# Designing a nanobody against a DUF982 protein

The target is a DUF982 domain-containing protein from Phyllobacteriaceae.

Target sequence: MIKNKFPMPVVIFVERLRTFTLIVTVTDASNFLFDNWPSNDSEQWTNAMKQCASADTGKSSIEDASVAFILAVETAGMRVDPTLSFYGH

Starting nanobody, numbered sequentially along the chain: DVQLQASGGGSVQAGGSLRLSCVASQNISDFYILGWYRQVPGSQRERVALILGDKLKYAGSVEGRFTISRDNAKNSIYLQMNNLKPEDSAVYYCRAMGSDSYWGQGTQVTVSS

Here is the predicted structure of the unmutated complex.
């Protein structure tokens, strides 16, 4: 069973690599945040990392971590692809 | 207000080791994220190592050489730095993130060849 799975996967287009990255879990999100920001001073990045850590310890919801993560990604100017989130309506 | 006091920096030859310490004025168990960053003059501060809840993450350039740890009883965060290289020379800052985010004042690490 996949632990701390997001309610819906987040698909991000990484312009540098010209490829899509699939984020399924809170751990996937925190790894992406760590690896893909050259600066860690943004409020959105800090909040996303905090929410991921809090969700991993059970102190907050996985949904809140997902919302904070998406905000950080979009604020950084990366493209979130919502197509997969509608599959299986 | 949380204060973080970093220490343990110094000068060392390449291949040497240093252990950095950061003492917090509050229980470090109150923070979601604990970590060490470093900065070379003229560059942005970069992430070196983080404790994320119960997980550890390292920058690729230090993985296998550096170990982050904590001692809750001493309200302390540590960075064990082994096999140091001149490229590791920087000011090292500890950071604690809870409801707010706090930085230590930094400790200089200088690695000579």
């Amino acid at each position: 069973m996949i632990k701390n799975k997001f309610p819906m996967p987040v698909v991000i287009f990484v312009e540098r690599l010209r490829t899509f990255t699939l984020i399924v879990t809170v751990t996937d999100a925190s790894n992406f945040l760590f690896d893909n920001w050259p600066s860690n001073d943004s409020e959105q990045w800090t909040n996303a990392m905090k929410q991921c850590a809090s969700a991993d310890t059970g102190k907050s919801s996985i949904e809140d971590a997902s919302v904070a993560f998406i905000l950080a990604v979009e604020t950084a100017g990366m493209r979130v692809d919502p197509t997969l989130s509608f599959y299986g309506h | 207000d949380v204060q973080l006091q970093a220490s343990g920096g110094g000068s060392v030859q390449a291949g040497g080791s240093l252990r950095l310490s950061c003492v917090a004025s509050q229980n470090i168990s109150d923070f979601y994220i604990l970590g060490w960053y470093r900065q070379v003059p003229g560059s942005q501060r970069e992430r070196v190592a983080l404790i994320l809840g119960d997980k550890l993450k390292y920058a690729g350039s230090v993985e296998g050489r550096f170990t982050i740890s904590r001692d809750n009883a001493k309200n302390s965060i540590y960075l064990q730095m082994n096999n140091l290289k001149p490229e590791d020379s920087a000011v090292y800052y500890c950071r604690a993130m809870g409801s707010d985010s706090y930085w230590g004042q930094g400790t200089q690490v200088t690695v000579s060849s």

All structures and binding effects described here are model predictions, not experimental measurements.

## CDR1, CDR3 and their neighbours

What does Ser99Thr do in CDR3, where the binder's serine only grazes target Lys50? Predicted affinity holds steady, and the starting sequence remains the working design. The threonine hydrogen-bonds to Lys50 through backbone and binder Lys55 meets target Thr27, but neither contact brings a clear benefit.

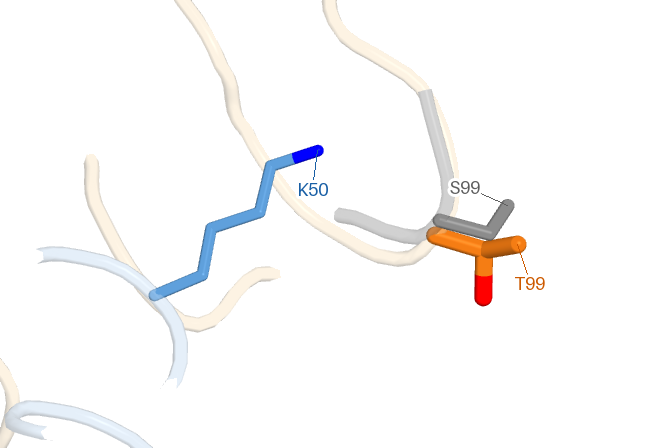
Ser99Thr beside target Lys50, with the old side chain gray, the new one orange and target residues blue. These views use one predicted model apiece and draw its polar contacts as dashes; only those that persist from model to model count as bonds in the text.

How does Tyr32Ser/Met97Thr fare, given that binder Tyr32 rests on target Lys50 and Ser54, and binder Met97 brushes target Thr46? Predicted affinity falls, and the pair is dropped. The variant cannot be placed reliably on the target. Shortening both side chains may remove useful surface, though their effects cannot be separated.

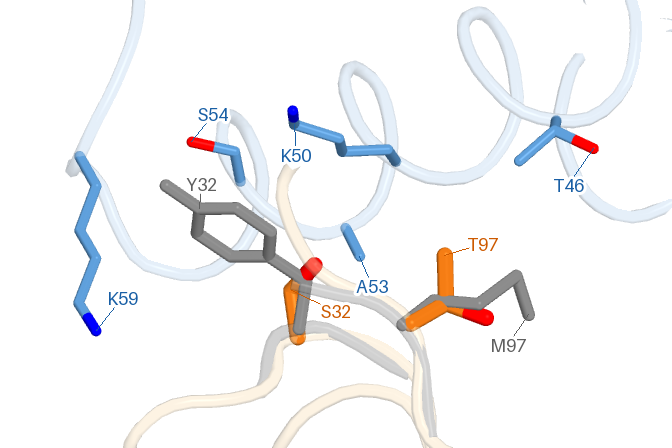
Tyr32Ser/Met97Thr overlaid on the earlier pose, near target Thr46, Lys50 and Ser54.

What if Tyr32Asp alone replaces that ring against target Lys50 and Ser54? Predicted affinity rises, and this becomes the working design. Asp32 keeps the Lys50 contact and gives up Ser54, while binder Tyr37 settles against target Asp41. A negative charge probably suits the neighbouring lysine, although no salt bridge appears at this step.

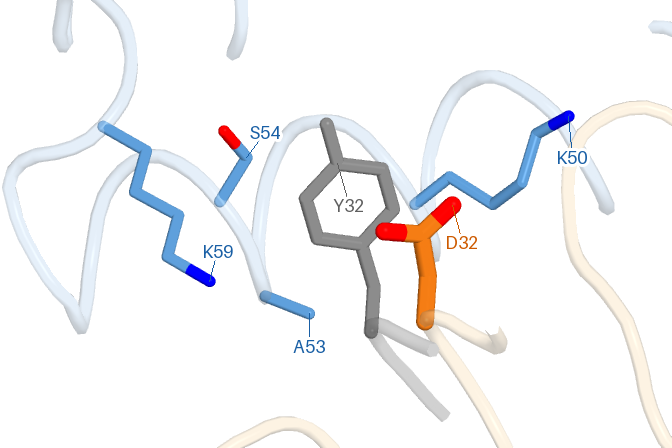
Tyr32Asp beside target Lys50, Ala53 and Ser54.

What comes of Ile33Trp/Leu52His, when binder Ile33 lies against target Met49 and Lys50, and binder Leu52 against target Met49 and Ala53? Predicted affinity decreases sharply, so neither is kept. The binder shifts: Trp33 reaches target Ser30, Phe34 and Met49, and His52 moves to Phe34. Binder Asp32 and Gly98 both lose hold of target Lys50. The rings may be too bulky for the original fit, and the new contacts do not make up for it.

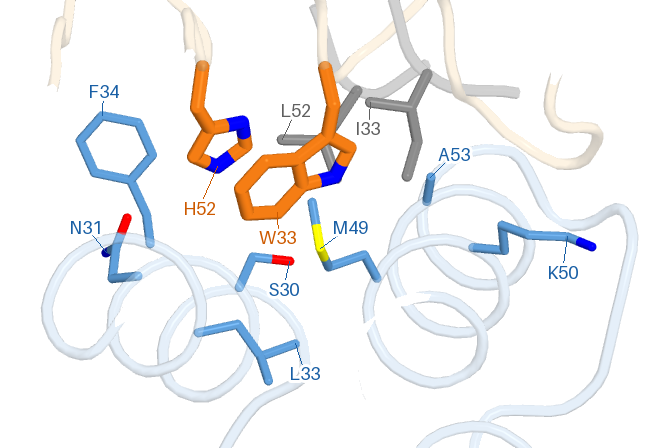
Ile33Trp/Leu52His among target Ser30, Phe34, Met49, Lys50 and Ala53.

What happens when Arg95Met removes the binder's salt bridge to target Asp41? The substitution is predicted to be harmless but no improvement, so arginine stays. Met95 finds no lasting partner, while binder Met97 leans on target Thr46. The bridge may be worth little, as is common when water competes for both charges.

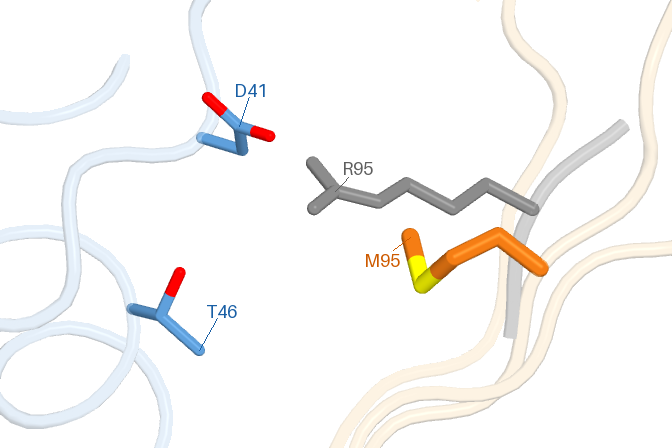
Arg95Met near target Asp41 and Thr46.

## CDR2 and the surface around target Phe34

Binder Ser29 has no regular partner, Leu52 sits on target Met49 and Ala53, and binder Asp54 skims target Thr57, so what does Ser29Asp/Leu52Asp/Asp54Gly do? It is predicted to be very harmful and is discarded. No dependable pose emerges. Putting a charge against a nonpolar patch at position 52 is the likeliest cause, though this step does not isolate it.

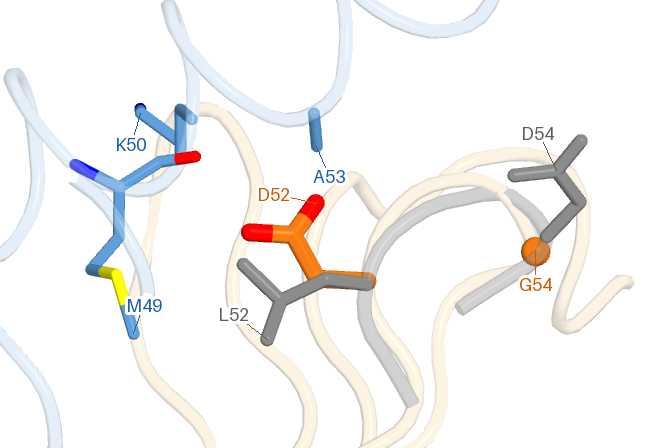
Leu52Asp and Asp54Gly overlaid on the earlier pose, near target Met49, Lys50 and Ala53.

How about Asp54Gly/Tyr58Arg, at binder residues that lightly touch target Thr57 and Phe34, respectively? Predicted affinity hardly moves, and the working design stands. Gly54 loses steady contact, and Arg58 stays at the fringe of Phe34. Both positions seem tolerant, which makes Asp54Gly a less likely cause of the previous result.

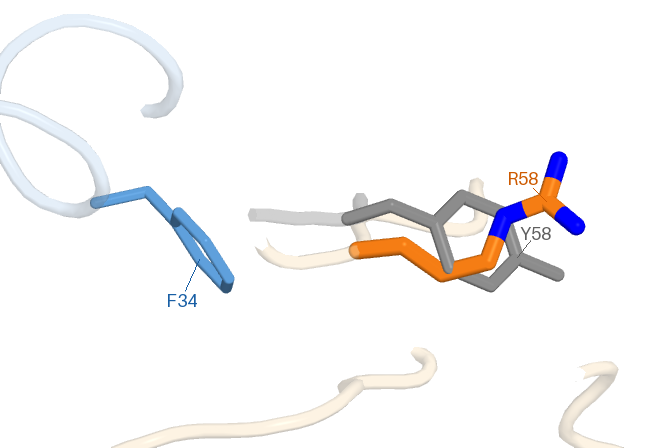
Tyr58Arg beside target Phe34.

What does Gly53Trp make of a binder position that only just reaches target Ala53 and Thr57? Predicted affinity is about the same, and glycine stays. The indole covers target Lys50, Ala53 and Ser54, but binder Tyr37 leaves target Asp41. There is room for bulk here, though the gain at one edge may be offset at the other.

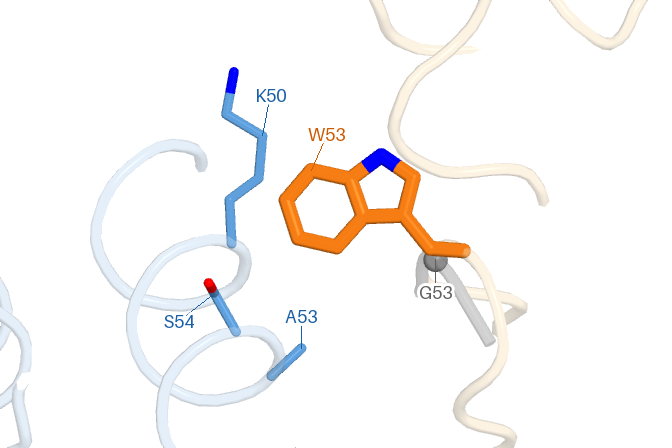
Gly53Trp by target Lys50, Ala53 and Ser54, with the old binder overlaid on the new pose.

Where does Leu50Tyr/Tyr58Val lead, with binder Leu50 pressed against target Phe34 and binder Tyr58 at its margin? The pair is predicted to be neutral and is not adopted. Tyr50 extends to target Trp45 and Met49, and Val58 remains peripheral. Binder Asp54 gains a backbone hydrogen bond with target Asp56 and binder Met97 meets target Thr46, while binder Tyr37 loses target Asp41. This hydrophobic patch apparently accepts a larger side chain without rewarding it.

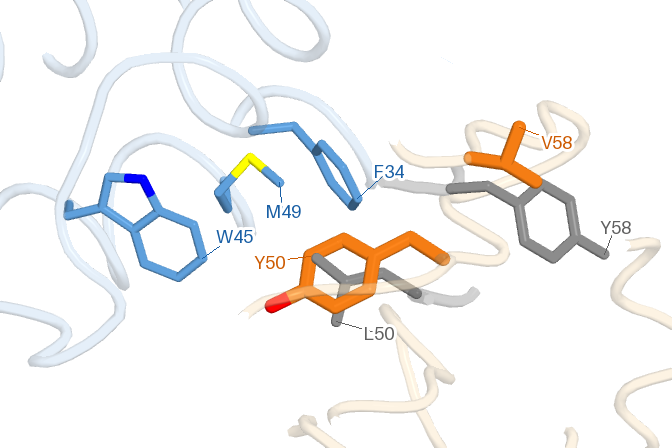
Leu50Tyr/Tyr58Val beside target Phe34, Trp45 and Met49.

What is the effect of Ile33Thr/Leu50Ile/Lys57Leu? Binder Ile33 contacts target Met49 and Lys50, binder Leu50 contacts target Phe34, and binder Lys57 lies on Phe34 while hydrogen-bonding to target Ser30 and Asn31. Predicted affinity decreases, and the set is rejected. Ile50 and Leu57 still meet Phe34, but the hydrogen bonds from position 57 vanish and Thr33 only skims the target. Binder Asp32 and Tyr37 lose their packing too. A polar residue at 33 or early branching at 50 could be responsible, but no single substitution can be blamed.

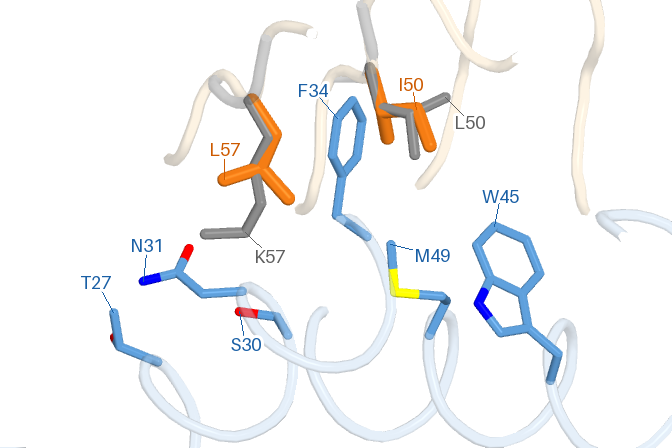
Lys57Leu and Leu50Ile near target Ser30, Asn31, Phe34, Trp45 and Met49.

And Ala59Leu/Ser99Lys, where the binder's alanine is just within reach of target Phe34 and its serine of target Lys50? Predicted affinity increases, and both enter the working design. Each new residue still makes only glancing contact, while binder Tyr37 now rests on target Ser39. The contacts do not readily explain the gain or show which substitution supplies it.

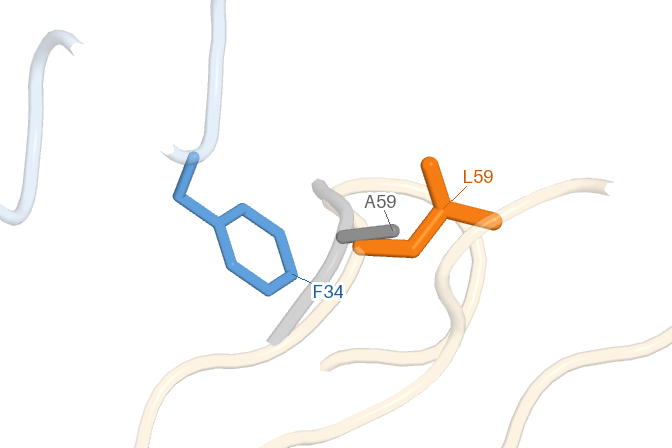
Ala59Leu beside target Phe34.

What follows from Leu50Val/Leu59Asn, changing binder leucines that lie against target Phe34 firmly and lightly, respectively? This step is predicted to be harmful, so both leucines remain. Val50 still meets Phe34 and Asn59 brushes it, but packing is lost between binder Lys57 and target Asn31, and between binder Arg95 and target Asp41. Less nonpolar surface around the aromatic ring is a plausible reason.

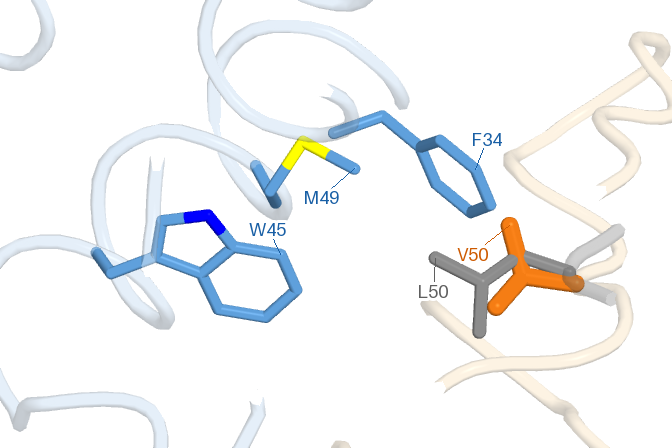
Leu50Val facing target Phe34, Trp45 and Met49.

How does Leu50Asn/Asp54Pro/Ser101Gly compare, altering the binder's leucine on target Phe34 and its faint contacts with target Thr57 and Thr46? Predicted affinity falls steeply, and none is carried forward. Asn50 stays against Phe34, Pro54 meets target Asp56 and Thr57, and Gly101 has no steady partner. Burying a polar amide in a hydrophobic patch is probably costly, and proline may also strain the loop.

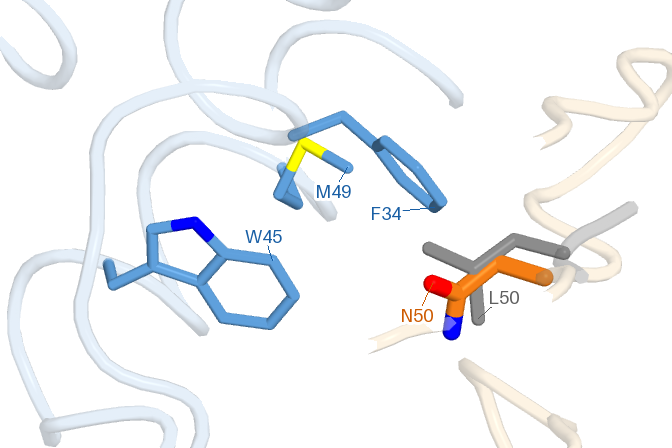
Leu50Asn facing target Phe34, Trp45 and Met49.

What about Leu50Met/Leu52Gly/Lys57Arg, with binder Leu50 on target Phe34, binder Leu52 on target Met49, and binder Lys57 against target Ser30, Asn31 and Phe34? Predicted affinity is essentially unchanged, as is the working design. Met50 spans Phe34, Trp45 and Met49 on the target, Gly52 makes little contact, and Arg57 keeps the hydrogen bonds to Ser30 and Asn31. Binder Asp54 gains a backbone hydrogen bond with target Asp56, while binder Tyr37 leaves target Ser39. The longer methionine may compensate for the missing leucine at 52.

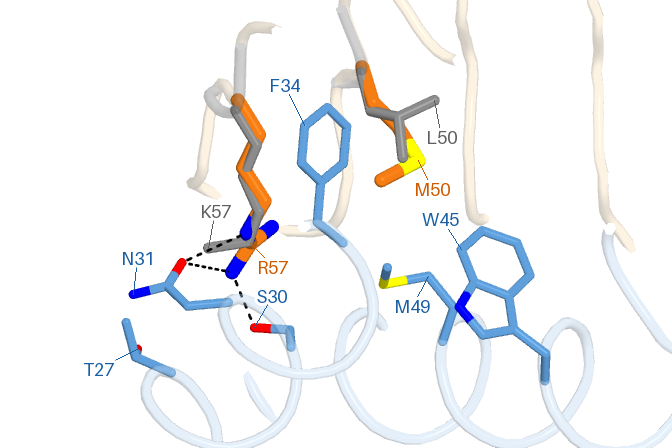
Lys57Arg and Leu50Met near target Ser30, Asn31, Phe34, Trp45 and Met49.

## The surface from target Met49 to Thr57

What does Asp54Asn/Lys55Leu/Lys57Leu do to CDR2? Binder Asp54 grazes target Thr57, binder Lys55 lies on target Thr27 and Asp56, and binder Lys57 touches target Phe34 and hydrogen-bonds to target Ser30 and Asn31. Predicted affinity rises, and all three join the working design.

Asn54 forms a backbone hydrogen bond with Asp56, Leu55 rests on Asp56, and Leu57 covers Ser30 and Phe34. Binder Leu52, Leu59 and Met97 gain packing against target Cys52, Phe34 and Thr46, respectively, although binder Tyr37 loses target Asp41 and binder Arg47 loses packing with target Ser39. A less charged loop may be easier to bury, but the credit belongs to the group. Lys57Leu also appeared in a rejected set, so its companions seem to matter.

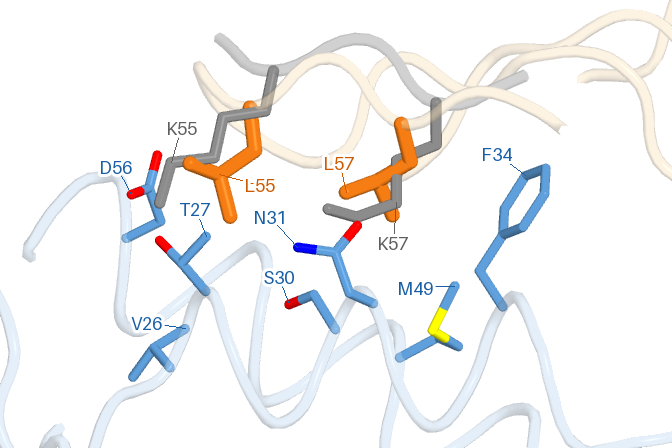
Lys57Leu and Lys55Leu near target Thr27, Ser30, Asn31, Phe34 and Asp56.

How does Leu52Ile/Gly53His/Leu59Val turn out? Binder Leu52 contacts target Met49, Cys52 and Ala53, binder Gly53 skims target Ala53, Asp56 and Thr57, and binder Leu59 contacts target Phe34. Predicted affinity falls a long way, and the set is dropped. Ile52 misses Cys52, His53 only brushes Ala53, and Val59 keeps Phe34. Binder Asp32 gains a salt bridge to target Lys50, but binder Ile33 loses its packing and binder Asn54 its hydrogen bond. Since tryptophan was tolerated at 53, bulk there is an unlikely sole cause, and branching at 52 may disturb the fit.

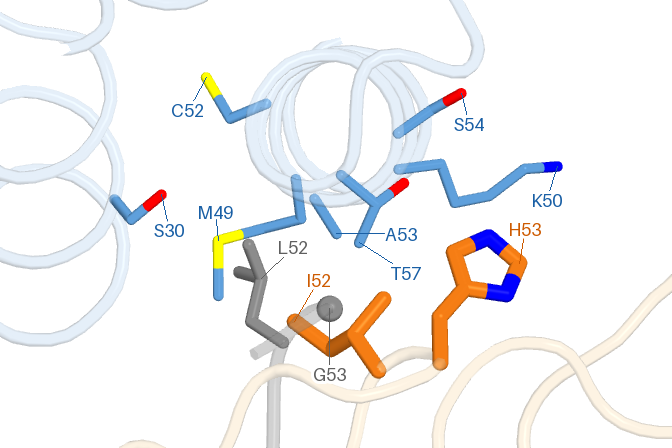
Leu52Ile/Gly53His near target Met49, Cys52, Ala53 and Thr57.

What results from Ser29Asp/Ile33Val, where binder Ser29 has no stable contact and binder Ile33 touches target Met49 and Lys50? The pair is predicted to be harmless but without benefit, and is not kept. Asp29 stays clear of the target, and Val33 retains only Met49. A small nonpolar side chain seems sufficient at 33.

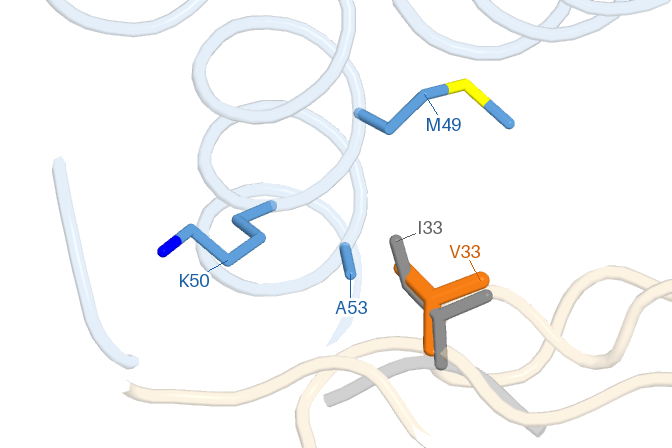
Ile33Val beside target Met49, Lys50 and Ala53.

## What the target favors

The best design carries Tyr32Asp/Asp54Asn/Lys55Leu/Lys57Leu/Ala59Leu/Ser99Lys. Its predicted affinity is far above that of the starting nanobody, and its interface is modelled with confidence.

Final sequence: DVQLQASGGGSVQAGGSLRLSCVASQNISDFDILGWYRQVPGSQRERVALILGNLLLYLGSVEGRFTISRDNAKNSIYLQMNNLKPEDSAVYYCRAMGKDSYWGQGTQVTVSS

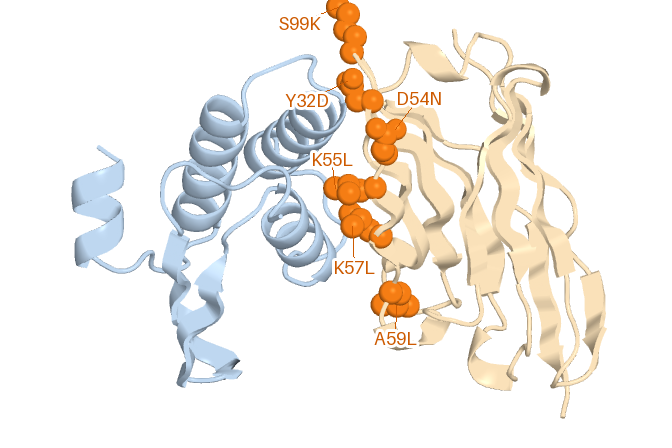
The final complex, with the target pale blue, the binder pale orange and side chains that differ from the start as orange spheres.

The predictions favor nonpolar cover for target Phe34 and Met49. Binder leucines at 50, 57 and 59 surround Phe34, while binder Ile33 and Leu52 lie on Met49. Methionine or tyrosine at 50 and valine at 33 appear acceptable.

Around this core, they favor aspartate at binder position 32 beside target Lys50, and an uncharged Asn54 and Leu55 by target Asp56, gained together with Leu57. Binder Arg47 hydrogen-bonds to the backbone of target Phe34, Trp37 and Pro38, binder Arg45 to target Ser39, and binder Gly98 to target Lys50, though none of these was varied. Binder positions 29, 58 and 95 look permissive.

The predictions disfavor short polar or beta-branched residues at binder position 50, aspartate, histidine or isoleucine at 52, and tryptophan or threonine at 33. Each was tried only in combination, so these cautions are inferences. Extra contacts alone often left predicted affinity unchanged, and keeping the core well fitted appears to matter more.